Researcher: The target is glutaredoxin from Desulforhopalus singaporensis: MAGSYPQIKLYAVSTCSHCRALMEFLQQNRLPFEFVYVDELLGEERRDTIKKVKQVNKRCSFPTTVIGEAVVVGFKEDELKEVLGI

The starting design is a 91-residue minibinder: NFESREDLIDAVRELFEAASGSENEIEELFAVRQELVEFIKEEAEDEDEVEFYVELLEQAYDDIEEQYENGEEVNFSDLIILILKILEFLQ

Modelled complex:
Amino acid sequence: MAGSYPQIKLYAVSTCSHCRALMEFLQQNRLPFEFVYVDELLGEERRDTIKKVKQVNKRCSFPTTVIGEAVVVGFKEDELKEVLGI
Amino acid sequence: NFESREDLIDAVRELFEAASGSENEIEELFAVRQELVEFIKEEAEDEDEVEFYVELLEQAYDDIEEQYENGEEVNFSDLIILILKILEFLQ
């Protein structure tokens, strides 16, 4: 069904094992997603991205996953499955 | 105190090369923690970046401590890489 997959944006840090685990979870479930490693951005782009994360997650903790209008903070497999309908 | 960013990088690289998860190596990594926090506060562009790096650093140290307390094999890779990124990117 076209449009049955919500838009998934993952804010991650490359030195975070929970971020890598979340990516593997999405890949194993064949869910397309966009991601950014915030710690690999440079200068103003990194600072701007940190602000974007804080807009949806005040703690600015990682991973932070935006799924359509929902936000999942951390690698919470049960919450991710519920939000994603899987 | 480290006299330069290069001295701190060298110390961290030596710890990484020697790291086997022994108590002495864990103690040495925790000893460098305060220097890293001060470096972040001095070098980061704004308070949001300070909070970003300090939170990542604290979480990485918490993960190491948890592995050690649980009797798990302690994996220093993420912490060392994070430290080197902090030292390289915040100059």

Where do they meet?

Modeller: Every structure and binding outcome here is computed, with nothing measured in an assay. Binder helix 3 sets Phe52 against a hydrophobic patch of target Val13, Val38, Ile50 and Phe62, while its acidic residues pair with target Arg46, Arg47, Lys54 and Arg59. Binder helix 4 covers target Thr15 and reaches target Arg20, Asp39 and Glu40.

Residues are the binder's unless I assign them to the target. Each candidate is made from, and compared with, the best design so far, the template.

Researcher: My colleague thinks E45F/D78Y/L82I/F89Y binds more poorly than the start. Is that true?

Modeller: Yes, predicted binding is far poorer. Tyr78 hydrogen-bonds to the backbone of target Thr15 but gives up Asp78's salt bridge to target Arg20, and position 89 shifts from target Leu42 to target Asp39. The lost bridge may matter, though no edit is isolated.

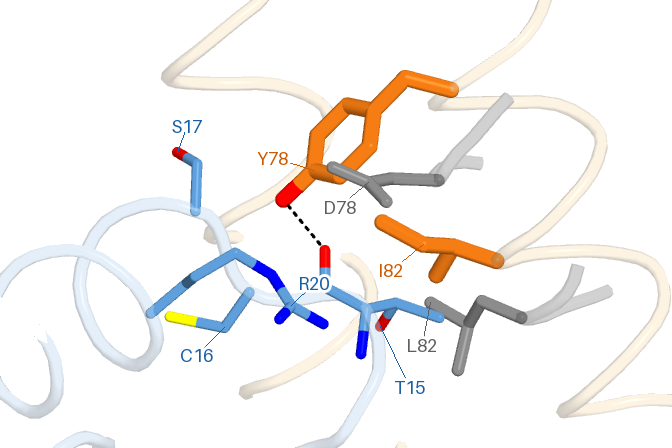
D78Y/L82I near target Thr15 and Arg20, with old side chains gray, new ones orange and target residues blue. In every panel, a dashed line is a polar contact in that particular model; the text counts only contacts that most of the models share.

Researcher: Could L8M/I9R give a tighter hold?

Modeller: No, the modelled hold stays similar. Neither helix 1 position has a steady target contact before or after, and the start remains the template.

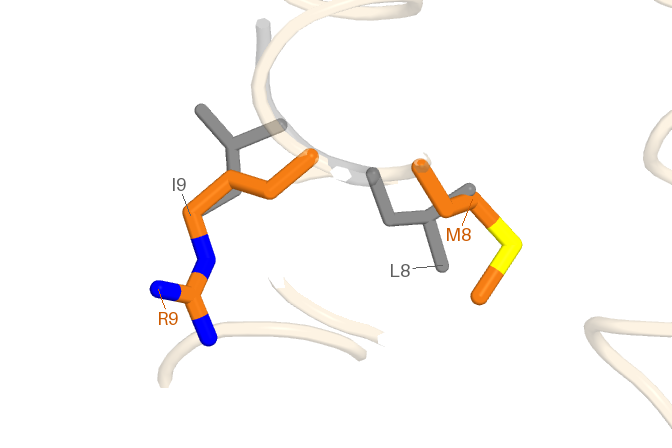
L8M/I9R, with no target residue close enough to draw.

Researcher: Pick the word for F52Y/E58K: stronger or weaker?

Modeller: Stronger in the prediction, so it becomes the template. Tyr52 keeps much of phenylalanine's packing and adds a hydrogen bond to the backbone of target Asp39, while Gln59 gains one to the backbone of target Phe62. Position 58 makes no lasting contact either way, so I suspect the tyrosine, although the edits come together.

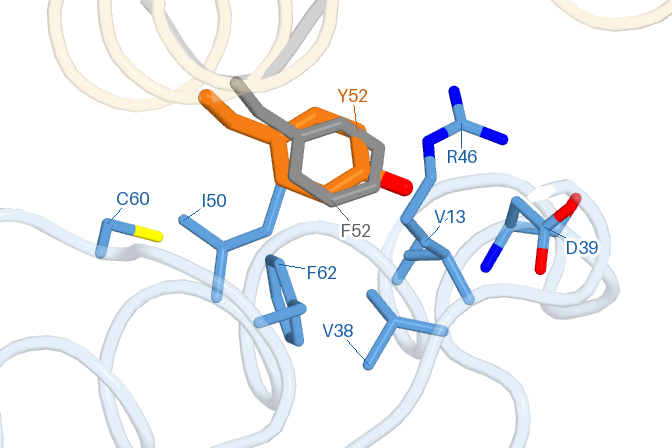
F52Y among target Val38, Asp39, Ile50, Cys60 and Phe62.

Researcher: Does E49L/L82V bind more poorly, as my colleague expects?

Modeller: Yes, it is predicted to. Leu49 still rests against target Arg47 but cannot keep glutamate's salt bridge to target Arg46. Val82 stays on target Thr15, while Lys85 loses its hydrogen bond to target Ser14. New contacts elsewhere apparently fail to compensate.

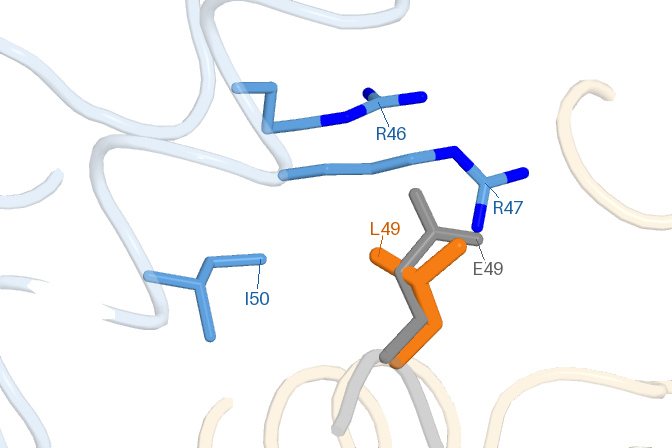
E49L beside target Arg46, Arg47 and Ile50.

Researcher: Might D48A/D78Y tighten the hold?

Modeller: No, the computed hold is far looser. The edits remove the acids that pair with target Lys54 and Arg20, a plausible cause. The candidate cannot be placed reliably, so its new contacts are unknown.

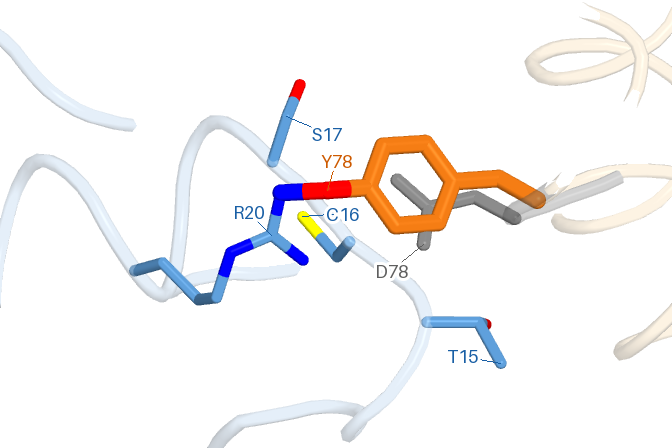
D78Y near target Thr15, Ser17 and Arg20.

Researcher: Stronger or weaker for D48N/E49D?

Modeller: Weaker, by prediction. Asn48 turns the salt bridge with target Lys54 into a hydrogen bond. Asp49 pairs with target Arg46 and Arg47, but some packing by Glu45, Tyr52 and Phe89 disappears. Either the lost charge or the shorter acid could be responsible.

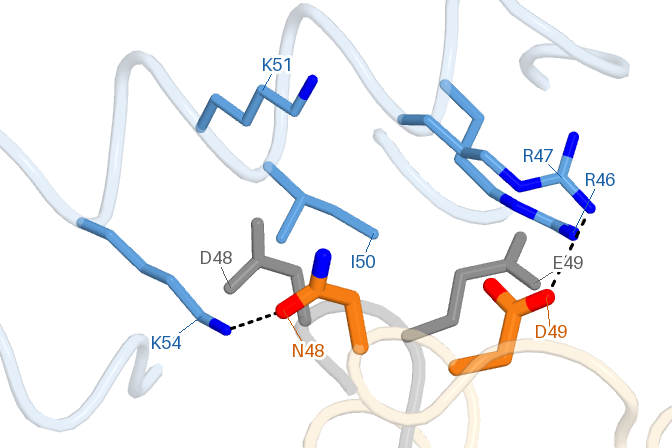
D48N/E49D beside target Arg46, Arg47 and Lys54.

Researcher: My colleague expects poorer binding from E49G/E55R. Do you agree?

Modeller: Yes, modelled binding is far poorer, with no dependable placement. The original glutamates pair with target Arg46 and Arg59. Arg55 would bring like charges together, and glycine tends to destabilize helices, so both edits may hurt.

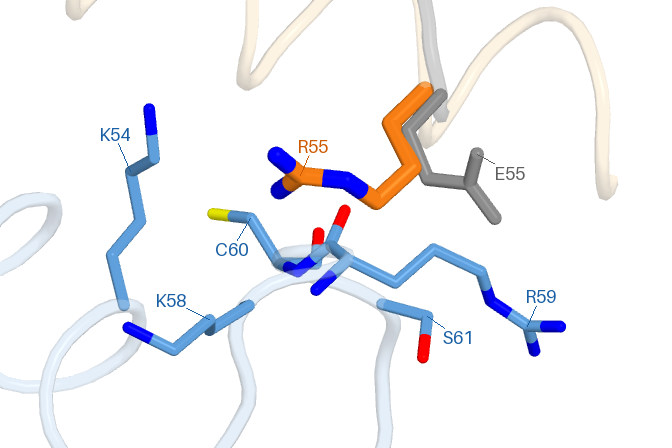
E55R laid onto the template's pose, near target Arg59 and Ser61.

Researcher: Could Y53F/F89S grip more tightly?

Modeller: No, the predicted grip is similar, and the template stays. Either ring at 53 only grazes target Arg46. Ser89 trades packing against target Leu42 for a hydrogen bond to target Arg46, suggesting that the ring at 89 is dispensable.

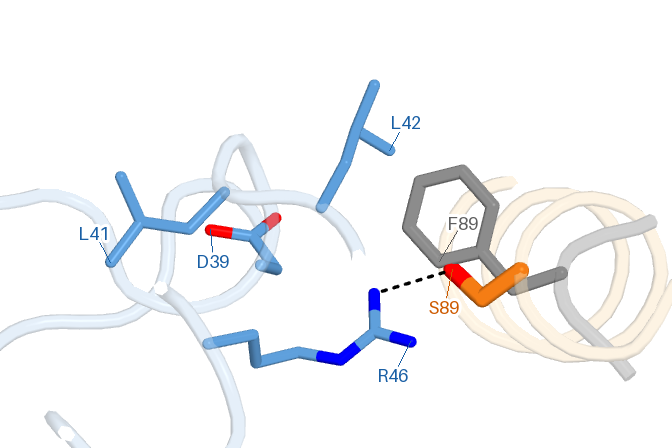
F89S near target Leu42 and Arg46.

Researcher: Which word fits D46E/Y52Q, stronger or weaker?

Modeller: Weaker, by a large predicted margin, and the binding position is uncertain. Asp46 hardly reaches target Arg47, whereas Tyr52 covers the hydrophobic patch. Replacing that ring with a flexible, polar glutamine is the likelier cause.

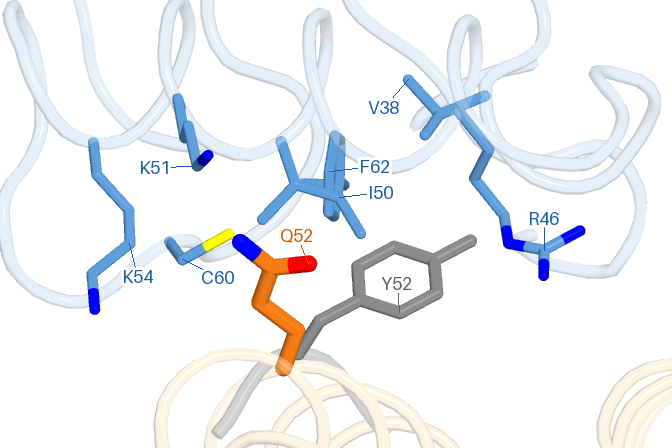
Y52Q overlaid on the template's pose, among target Val38, Ile50 and Phe62.

Researcher: Is Y53F/L56V/D63E/F89A a poorer binder, as my colleague believes?

Modeller: No, it is predicted to bind more strongly, and all its edits enter the template. Where Asp63 scarcely reaches target Ser17, the longer Glu63 hydrogen-bonds to it. Val56 keeps target Phe62 but leaves target Val13, Ala89 gives up target Leu42, and Phe53 remains marginal. Lys85 gains packing against target Asp39. The added contacts may outweigh the losses, but no single edit can take the credit.

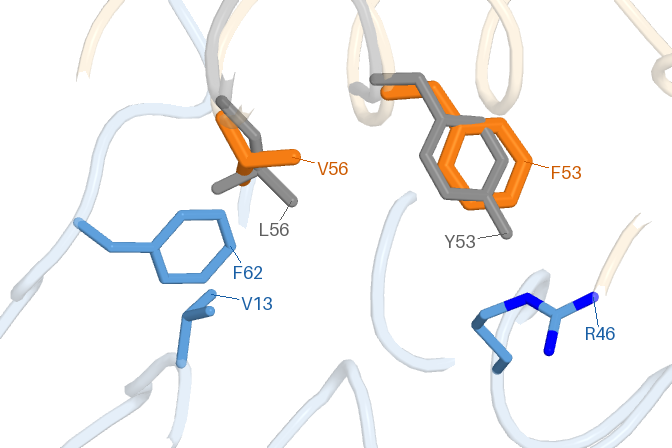
Y53F/L56V near target Val13, Arg46 and Phe62.

Researcher: Could E49K/F53H/E63D/I81M give a firmer hold?

Modeller: No, the expected hold is far looser, with no trustworthy arrangement. Lys49 reverses a charge facing target Arg46 and Arg47, which probably causes repulsion. Shortening Glu63 may also forfeit its bond to target Ser17, and the other edits could contribute.

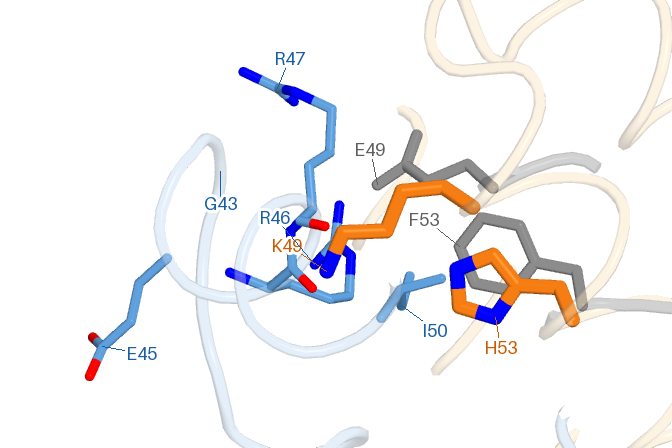
E49K/F53H laid onto the template's pose, beside target Arg46 and Arg47.

Researcher: Is F16R/E73P stronger or weaker?

Modeller: Neither; computed binding is about equal, so the template stands. These positions, in helix 1 and a loop, lack steady target contacts in both versions.

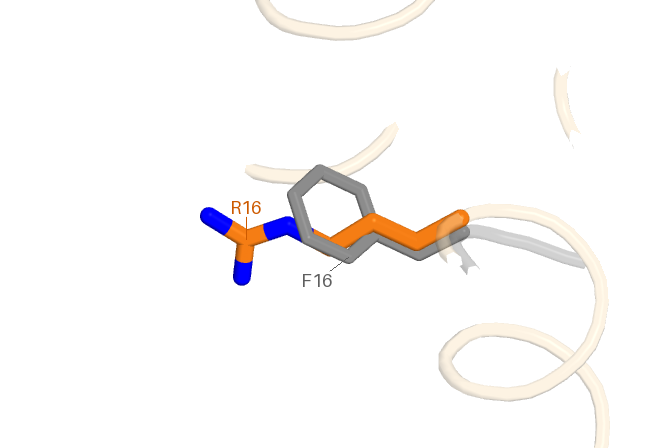
F16R, with no target residue near enough to show.

Researcher: My colleague suspects that E45I/D46E/E51K/Y52F weakens binding. Your opinion?

Modeller: The prediction agrees. Lys51 puts a positive charge beside target Lys54, where glutamate forms a salt bridge. Phe52 retains the packing but loses the hydrogen bond to the backbone of target Asp39. These costs seem to exceed the benefit of Glu46's new bridges to target Arg47 and Lys51.

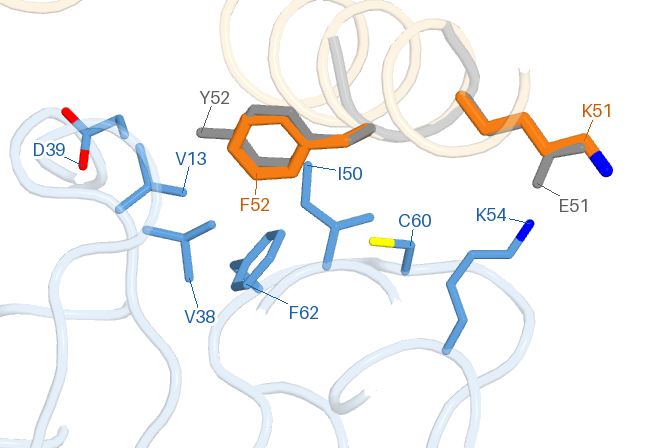
E51K/Y52F near target Asp39, Ile50, Lys54 and Phe62.

Researcher: Would E45A/E49V/L82E/K85E hold more tightly?

Modeller: No, far more loosely in the prediction, which settles on no clear placement. Val49 cannot form a salt bridge with target Arg46, and Glu85 would face target Asp39 and Glu40, the acids that Lys85 pairs with. Lost attraction and new repulsion are plausible causes.

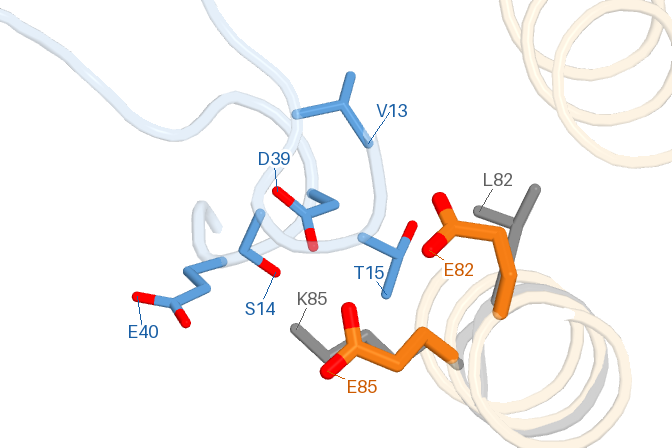
L82E/K85E overlaid on the template's pose, near target Thr15, Asp39 and Glu40.

Researcher: Choose a word for K41R/E51D: stronger or weaker?

Modeller: Neither; modelled binding is about equal, and the edits are not kept. Asp51 preserves the salt bridge to target Lys54, suggesting that charge matters more than length here. Position 41, in helix 2, has no stable target contact with either residue.

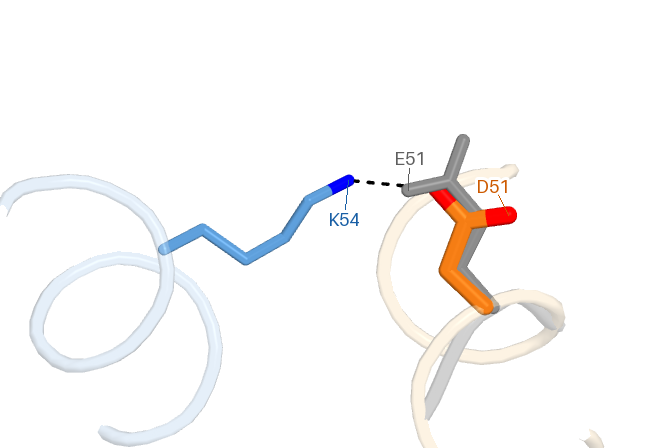
E51D beside target Lys54.

Researcher: Is my colleague correct that I81T/L82I binds more poorly?

Modeller: No, predicted binding is comparable, leaving the template unchanged. Both positions still lie against target Thr15, and Ile82 also reaches target Asp39. This part of helix 4 appears to tolerate modest changes of shape.

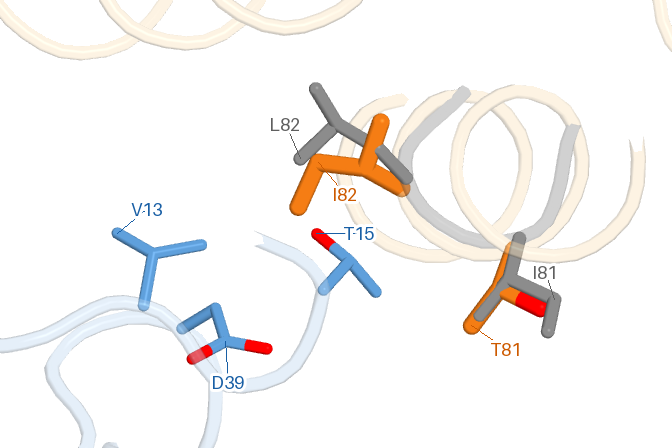
I81T/L82I near target Val13, Thr15 and Asp39.

Researcher: Could D48I/Y52W tighten the grip?

Modeller: No, the computed grip is far looser. Ile48 lies against target Ile50 and Lys51, abandoning the salt bridge to target Lys54. Trp52 still covers the patch but lacks tyrosine's bond to the backbone of target Asp39. Either loss, or the larger ring's fit, could explain the drop.

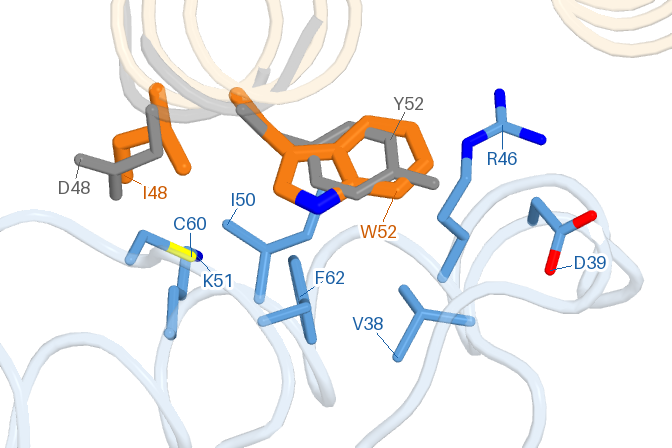
D48I/Y52W among target Asp39, Ile50, Lys51 and Phe62.

Researcher: And E45A/E55N/L82R/K85L, stronger or weaker?

Modeller: Far weaker, as modelled, with no reliable view of the new contacts. Asn55 removes the charge paired with target Arg59, and Leu85 the charge paired with target Asp39 and Glu40. Those losses probably matter, although Arg82 might also crowd target Thr15.

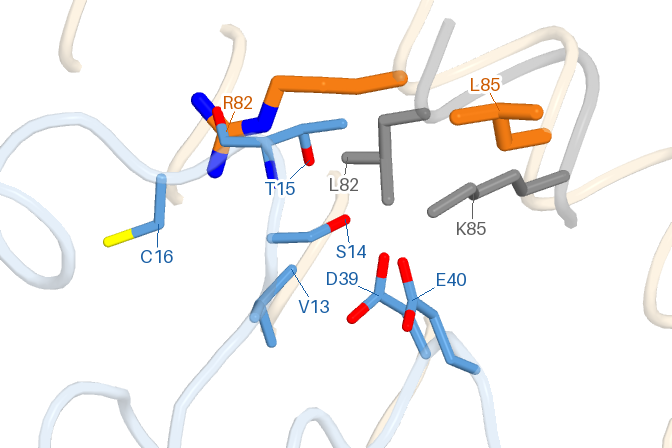
L82R/K85L laid onto the template's pose, near target Thr15, Asp39 and Glu40.

Researcher: Which design is best overall?

Modeller: The one carrying F52Y/Y53F/L56V/E58K/D63E/F89A: NFESREDLIDAVRELFEAASGSENEIEELFAVRQELVEFIKEEAEDEDEVEYFVEVLKQAYDEIEEQYENGEEVNFSDLIILILKILEALQ

It is predicted to bind far better than the start, with a confidently modelled interface.

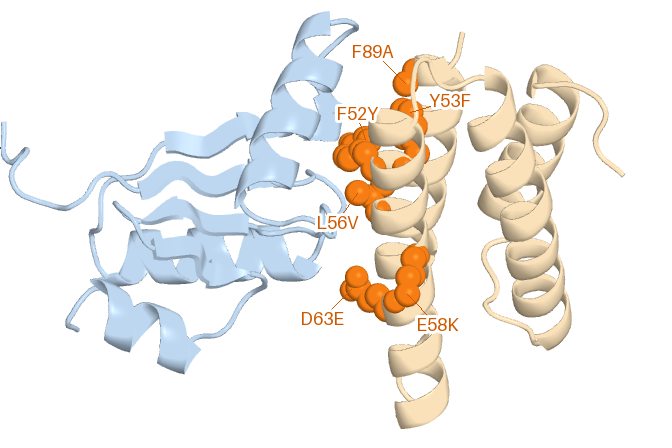
The final complex, with the target pale blue, the binder pale orange and side chains that differ from the start as orange spheres.

Researcher: What does this target want from a binder?

Modeller: The predictions favor an aromatic anchor surrounded by complementary charges. Tyrosine seems best suited to position 52, covering target Val38, Ile50, Cys60 and Phe62 while bonding to the backbone of target Asp39. Around it, they favor acids: Asp48 and either Glu51 or Asp51 for target Lys54, Glu49 for target Arg46, and Glu55 for target Arg59. Further along helix 3, hydrophobic Val56 meets target Phe62, and the long polar Gln59 and Glu63 reach that residue's backbone and target Ser17, respectively.

On helix 4, they favor Asp78 for target Arg20, moderately sized, uncharged side chains at 81 and 82 against target Thr15, and Lys85 for target Asp39 and Glu40. Position 89 can be small.

Because the edits come in groups, these preferences are inferences. The predictions argue against neutralizing or reversing the paired charges, or replacing Tyr52, even when the candidate gains contacts elsewhere.